An arginine on one of the target's helices stands out at this site, because the starting binder meets it with both a helix and a loop. The target is an anti-sigma factor antagonist from Candidatus Marinimicrobia, possibly a single domain of it, and the binder is an 83-residue minibinder. All structures and binding outcomes here are computed predictions, not experimental measurements.

Target sequence: MKYSHDQVGDTLIFRIEEHRLHTALSVEVKEKLDELLQNKEVKNLLFNLSMVKSIDSSGLSSLLFGRRLIADREGKCLIINPQPKVTSLMRIARLDTVFIIHDDEGSALKSL

Starting binder: GEEEEEEEGREGELERLERKLRRAEAELIILIERFELMPPDEDGDYLFNELERYLDRFIKVRMRYLAIREEEEEEEEEEEEEE

The two are predicted to dock like this:
Amino acid sequence: MKYSHDQVGDTLIFRIEEHRLHTALSVEVKEKLDELLQNKEVKNLLFNLSMVKSIDSSGLSSLLFGRRLIADREGKCLIINPQPKVTSLMRIARLDTVFIIHDDEGSALKSL
Amino acid sequence: GEEEEEEEGREGELERLERKLRRAEAELIILIERFELMPPDEDGDYLFNELERYLDRFIKVRMRYLAIREEEEEEEEEEEEEE
């Protein structure tokens, strides 16, 4: 899976650098999040989806999986720059009220 | 005749789907809350699989509902153009 990550303070930025966040990629995302979030100093999780053009229910569930991993840390899980098709499916699934959406990583980091 | 029965059938199906969706949305919210409150490493995998399956079904039903609404709107537009 093509991805990158950075840590800024207690915030982990996870960037998915693939166009399709579907079943196979979703498994890899969950595995990487499990590995990276073993670091208990991480409290907040930012998903940068700017390169993701398409998502399905498995992809959405992988975002919820990451949100759960930090739920007991009193942190936030934010979505960065989702494309229109991704935002549309989030609205269809009524997950647009579950995640806070920002246009870029800078604005998201300031909100924390 | 048959056209009237089809319209009544679609309106009845739309109302049924709308009721189903309201019920499903309430259950989805509860399931998400339960998933976040479950201790890690216990029934988390089972609950996560249930959440994923429920989310998939919810999306499919909602997409069907929206498609039927769109067909109803197109039929109304055709009727207005003929008048």
């Amino acid at each position: 899976m093509k991805y990158s990550h950075d840590q800024v303070g207690d915030t982990l930025i996870f960037r998915i650098e693939e166009h399709r966040l579907h079943t196979a990629l979703s498994v890899e995302v969950k595995e990487k999040l499990d590995e990276l979030l073993q670091n208990k100093e991480v409290k907040n999780l930012l998903f940068n989806l700017s390169m993701v053009k398409s998502i399905d229910s498995s992809g959405l569930s992988s975002l919820l999986f990451g949100r759960r991993l930090i739920a007991d840390r009193e942190g936030k899980c934010l979505i960065i720059n989702p494309q229109p098709k991704v935002t549309s499916l989030m609205r269809i699934a009524r997950l647009d009220t579950v995640f806070i959406i920002h246009d870029d990583e800078g604005s998201a980091l300031k909100s924390l | 005749g048959e056209e009237e029965e089809e319209e009544e059938g679609r309106e009845g199906e739309l109302e049924r789907l709308e009721r189903k969706l309201r019920r499903a949305e309430a259950e989805l919210i509860i399931l998400i809350e339960r998933f976040e409150l479950m201790p890690p490493d216990e029934d988390g995998d089972y609950l996560f699989n249930e959440l994923e399956r429920y989310l998939d079904r919810f999306i499919k039903v909602r997409m069907r509902y929206l498609a039927i609404r769109e067909e109803e709107e197109e039929e109304e537009e055709e009727e207005e153009e003929e008048e």

The arginine is the target's Arg68, which hydrogen-bonds to the binder's backbone at Phe35, Met38 and Pro39. The binder's first helix also forms salt bridges with the target's Arg67 and Arg94, while its second lies along a surface of serines and hydrophobic residues. Each design edits the binder and is compared with the baseline, the best sequence so far.

## Design 1: position 25

Glu25→Lys comes out behind in the prediction and is not kept. Glu25, in the first helix, packs against the target's Arg94 and forms a salt bridge with it. Lysine brings a like charge instead, which may be why the binder cannot be placed reliably.

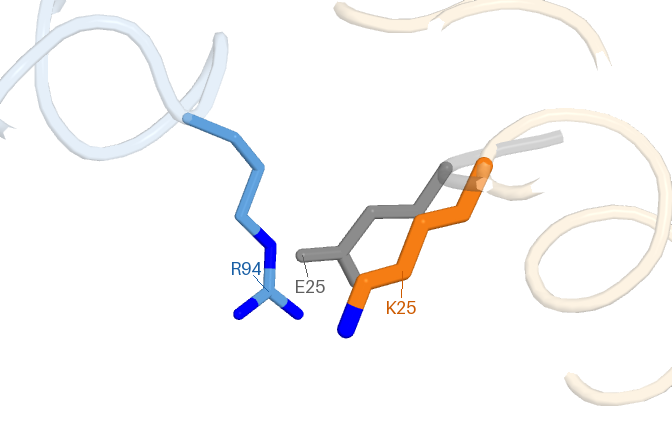
Glu25→Lys near the target's Arg94, with the old side chain in gray, the new one in orange and target residues in blue. In every panel, a dashed line is a polar contact in that particular model; the text goes by what most predictions agree on, which may be fewer bonds.

## Design 2: positions 35 and 44

Phe35→Tyr with Gly44→Ser scores above the baseline, and both edits are carried forward. Tyr35 preserves the packing on the target's Phe65 and Arg68 and the backbone hydrogen bond to Arg68. Ser44, in the second helix, only grazes Arg68, as glycine did. These unchanged contacts neither explain the gain nor single out an edit.

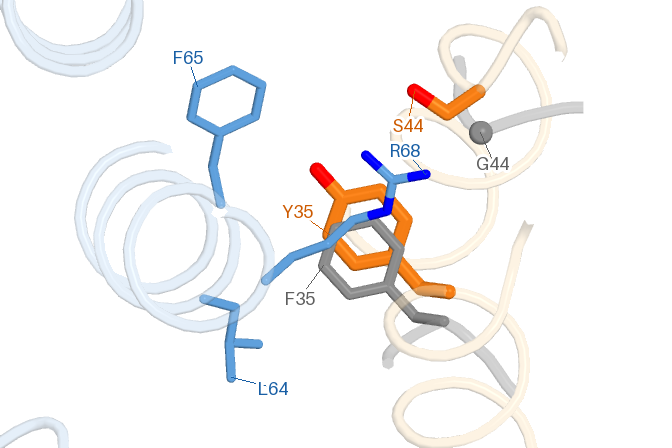
Phe35→Tyr and Gly44→Ser with the target's Leu64, Phe65 and Arg68.

## Design 3: positions 51 and 55

With Leu51→Pro and Leu55→Ala, computed binding goes down sharply. In the baseline, these second-helix leucines cover a hydrophobic patch of the target, Leu51 on Leu64 and Leu55 on Leu60 and Leu95. Proline tends to break helices and alanine offers little packing surface, so either could account for the lack of a dependable bound structure.

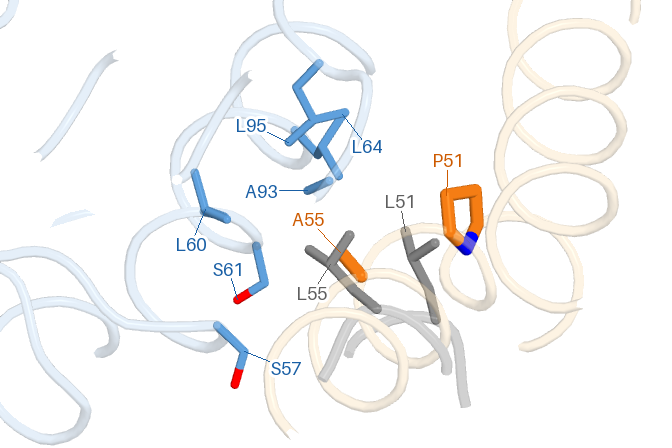
Leu51→Pro and Leu55→Ala facing the target's Leu60, Leu64 and Leu95.

## Design 4: positions 36 and 55

Glu36→Gln with Leu55→Tyr is predicted to be strongly deleterious, leaving the binder's position uncertain. Neutral glutamine cannot reproduce the salt bridge from first-helix Glu36 to the target's Arg67. Tyrosine may also be too bulky where Leu55 meets the target's Leu60 and Leu95, but the two effects cannot be separated.

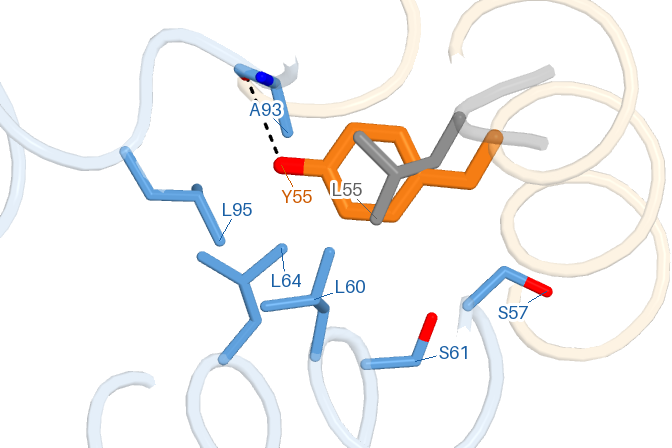
Leu55→Tyr with the target's Leu60, Leu64 and Leu95.

## Design 5: positions 48 and 66

Phe48→Trp with Leu66→Lys scores far below the baseline and gives no trustworthy complex. Phe48, in the second helix, rests against the target's Lys30, Ser61 and Phe65, where a larger ring may not fit. Leu66 has no persistent contact with the target, although a charge there could disturb the binder's own fold.

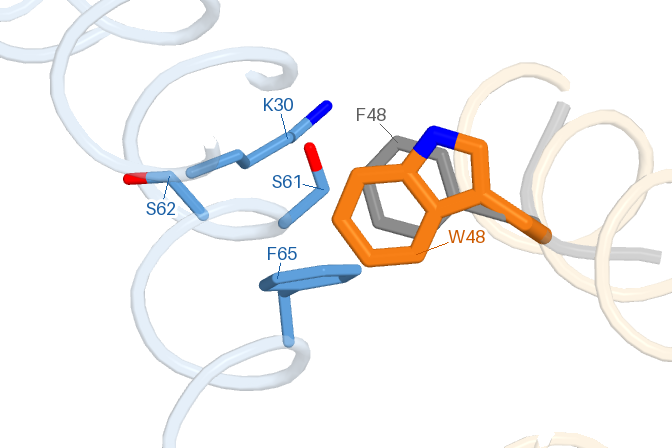
Phe48→Trp with the target's Lys30, Ser61 and Phe65.

## Design 6: position 25

Glu25→Lys, now made alongside Tyr35 and Ser44, falls far behind in the prediction. The salt bridge to the target's Arg94 is again removed, and the binding mode is again unresolved. This baseline, like the starting binder, appears to depend on that charge pair.

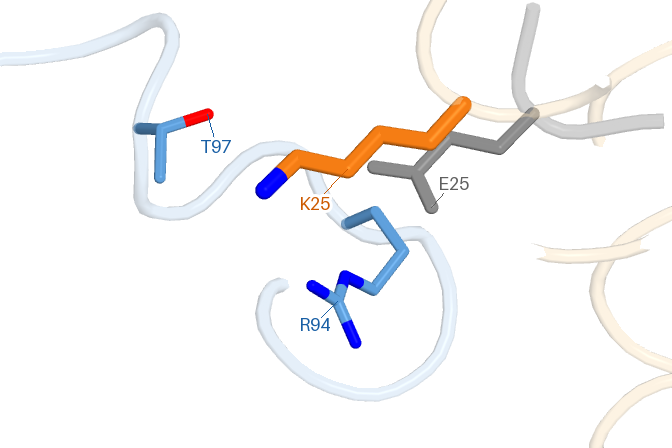
Glu25→Lys near the target's Arg94 and Thr97.

## Design 7: position 62

Arg62→Val lowers computed binding greatly, and no reliable placement emerges. From the second helix, Arg62 packs on the target's Ile92 and hydrogen-bonds to the backbone of Arg91 and Ile92. Valine is too short and nonpolar to do the same, which apparently outweighs any relief of repulsion from the target's nearby Arg94.

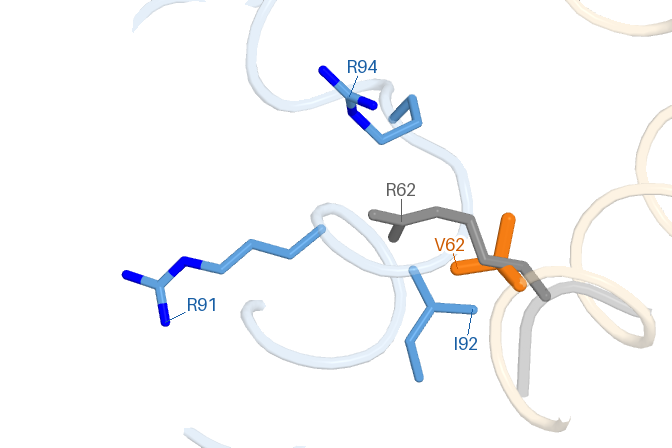
Arg62→Val, laid onto the earlier design's pose, with the target's Arg91, Ile92 and Arg94.

## Design 8: positions 52 and 58

Glu52→Arg with Phe58→Arg comes out far behind in the prediction. In the second helix, Glu52 hydrogen-bonds to the target's Ser58 and Ser61, and Phe58 lies on its Ala93 and Arg94. Both edits add positive charge against a site already rich in it, a plausible reason why the complex cannot be modelled with confidence.

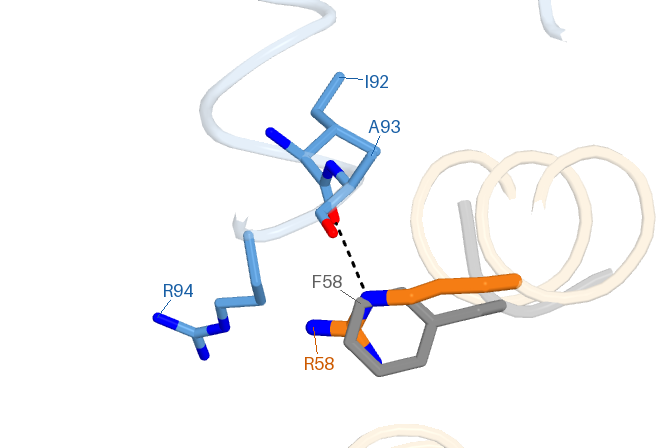
Phe58→Arg with the target's Ile92, Ala93 and Arg94.

## Design 9: position 28

Leu28→Tyr is predicted to be beneficial and joins the baseline. Leu28, in the first helix, only brushes the target's Ala93, whereas the longer tyrosine hydrogen-bonds to that residue's backbone. The new bond probably explains the gain, which comes even though the binder's Leu51 and Leu55 stop packing on the target's Leu64 and Leu95, respectively.

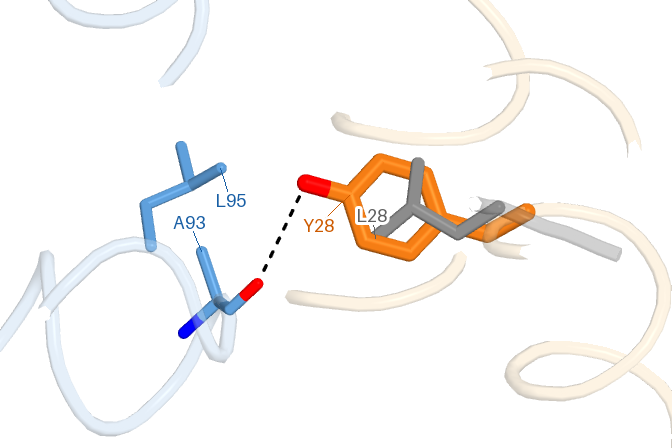
Leu28→Tyr with the target's Ala93 and Leu95.

## Design 10: positions 48 and 52

Computed binding drops steeply with Phe48→Met and Glu52→Arg, and the binder has no well-defined placement. Phe48 now packs on the target's Lys30, Ser61, Leu64 and Phe65, while Glu52 forms a salt bridge with Lys30 and a hydrogen bond with Ser61. Methionine remains hydrophobic, so the charge reversal near Lys30 is the likelier cause, though it is not tested alone.

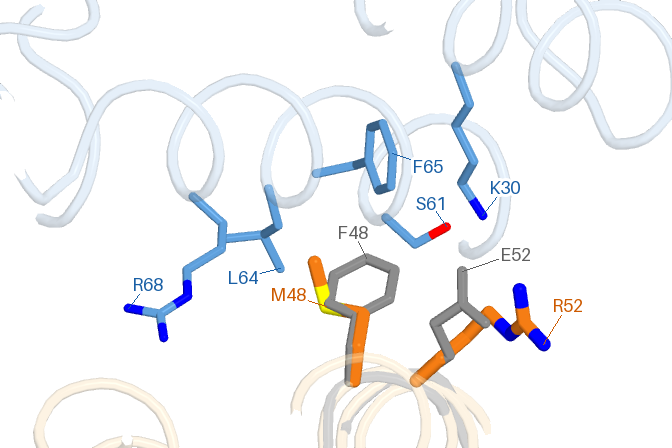
Phe48→Met and Glu52→Arg, laid onto the earlier design's pose, with the target's Lys30, Ser61, Leu64 and Phe65.

## Design 11: position 59

Ile59→Val is predicted to be neutral, so the baseline keeps isoleucine. This second-helix residue touches the target's Ser57, Leu89, Ile92 and Ala93, and the shorter valine retains only Ala93. Meanwhile, the binder's Pro40 gains packing on the target's Arg68. The lost contacts seem either dispensable or offset.

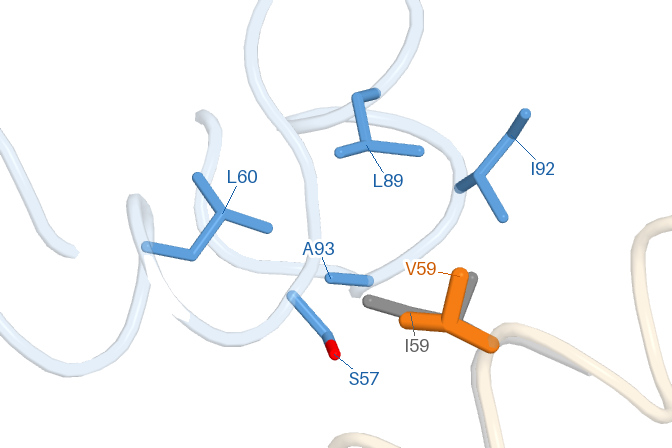
Ile59→Val with the target's Ser57, Leu89, Ile92 and Ala93.

## Design 12: positions 25 and 48

Glu25→Asp with Phe48→Asp scores far below the baseline. Asp25 still forms a salt bridge with the target's Arg94, but Asp48 gives up the ring's packing and hardly reaches the target's Phe65 and Arg68. The binder's Glu52 also shifts from the target's Lys30 and Ser61 to Ser58. A small charged residue facing a hydrophobic patch is the more plausible culprit, although the edits come together.

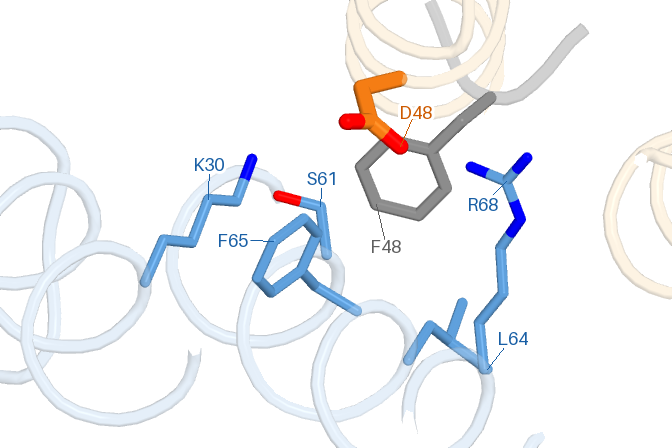
Phe48→Asp with the target's Leu64, Phe65 and Arg68.

## Design 13: position 51

Leu51→Lys is predicted to be highly deleterious, with no credible bound arrangement. Leu51 makes only marginal contact with the target's Leu64 in this baseline, so lost contact explains little. Lysine may instead be costly to bury there, or may upset the packing between the binder's helices.

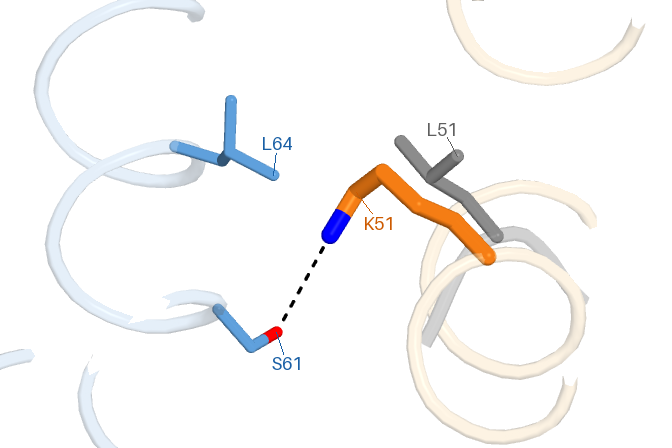
Leu51→Lys with the target's Ser61 and Leu64.

## Design 14: position 55

Leu55→Ile comes out behind in the prediction and is dropped. Isoleucine keeps leucine's current contact with the target's Ser61 and adds Ser57, while the binder's Glu52 gains a hydrogen bond to the target's Ser58. These additions do not explain a decline. One possibility is that branching next to the backbone suits the helix less well.

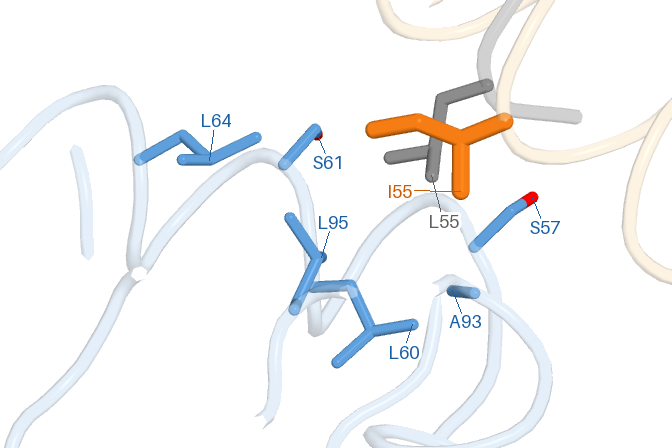
Leu55→Ile with the target's Ser57, Leu60 and Ser61.

## Design 15: positions 25 and 36

For Glu25→Asn with Glu36→Trp, computed binding goes down by a wide margin. The edits remove the first helix's salt bridges to the target's Arg94 and Arg67, and the binder can no longer be positioned reliably. Either loss, or the bulk of tryptophan, could be responsible.

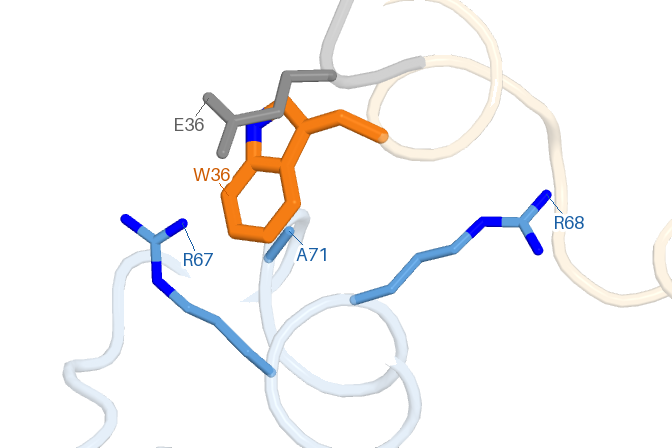
Glu36→Trp with the target's Arg67, Arg68 and Ala71.

## Design 16: positions 25 and 48

Glu25→Lys with Phe48→Leu comes out ahead in the prediction, and the pair becomes the baseline. Lys25 makes no lasting target contact, while Leu48 keeps the target's Leu64 and Phe65 and releases its Lys30 and Ser61. The first helix gains contacts: the binder's Tyr28 packs on the target's Ala93, Ile29 packs on Arg94, and Tyr35 hydrogen-bonds to the backbone of Leu64. In the second helix, Glu52, Asp56 and Phe58 lose some contacts.

Lys25 alone was deleterious in earlier baselines, so the smaller Leu48, or the Tyr28 acquired since, may allow a fit that no longer needs the salt bridge to the target's Arg94. Neither edit is isolated in this background.

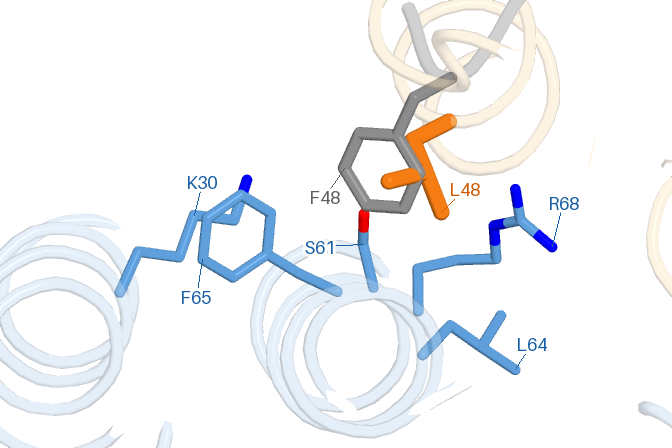
Phe48→Leu with the target's Lys30, Ser61, Leu64 and Phe65.

## Design 17: position 41

Asp41→Val scores far below the baseline and is not kept. Asp41, in the binder's loop, scarcely meets the target's Arg68, and valine makes no regular contact. The binder's Glu52 and Ile59 gain contacts, but around the loop, Glu42 loses its backbone hydrogen bond to the target's Arg68, Pro40 leaves Asp72, and Tyr35 loses its hydrogen bond to Arg67. Aspartate often stabilizes turns, so it may hold this loop in shape.

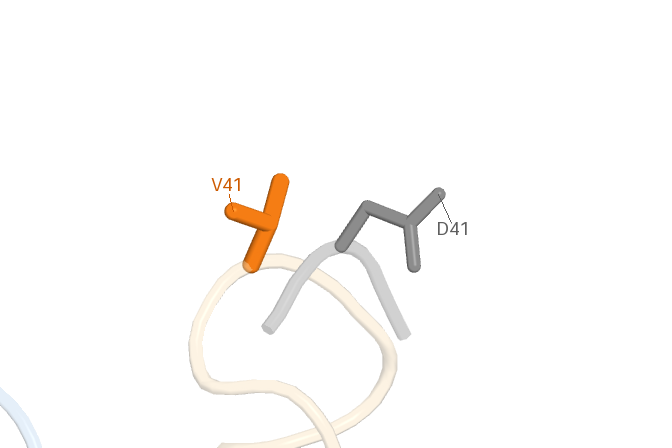
Asp41→Val, with the old binder laid onto the new pose and no target residue close enough to be drawn.

## What the predictions favor

The best overall is Design 16, which carries Glu25→Lys, Leu28→Tyr, Phe35→Tyr, Gly44→Ser and Phe48→Leu. It scores far above the starting binder, and its interface is predicted with confidence.

Final binder: GEEEEEEEGREGELERLERKLRRAKAEYIILIERYELMPPDEDSDYLLNELERYLDRFIKVRMRYLAIREEEEEEEEEEEEEE

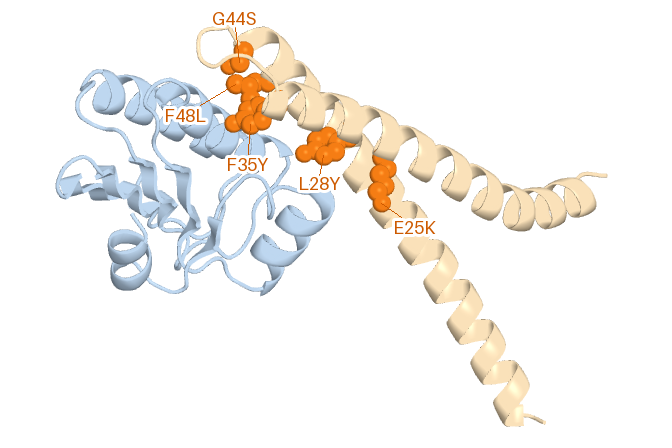
The whole final complex, with the target in pale blue, the binder in pale orange and side chains that differ from the start as orange spheres.

In the first helix, the predictions favor tyrosine at position 28, where it hydrogen-bonds to the backbone of the target's Ala93. The binder's Ile32 covers the target's Leu64, Leu95 and Val98, Tyr35 bonds to Leu64 and Arg67, and Glu36 pairs with Arg67. Ile32 is never varied, however, and positions 35 and 36 change only alongside others. The binder's loop, with Asp41 retained, offers the backbone of Pro39, Pro40 and Glu42 to the target's Arg68.

In the second helix, the predictions favor a moderately sized hydrophobic residue at 48 against the target's Leu64 and Phe65, leucines at 51 and 55, and arginine over valine at 62 beside the target's Ile92. The binder's acidic Glu52 and Asp56 meet the target's serines, and position 59 tolerates valine as well as isoleucine.

The clearest things to avoid are lysine at 51, isoleucine at 55, and valine at 41 or 62. Paired edits also caution against tryptophan or aspartate at 48, proline at 51, arginine at 52 or 58, and loss of the acid at 36. Position 25 depends on context: lysine there is deleterious in the early baselines, yet belongs to the best predicted binder in the company of Tyr28 and Leu48.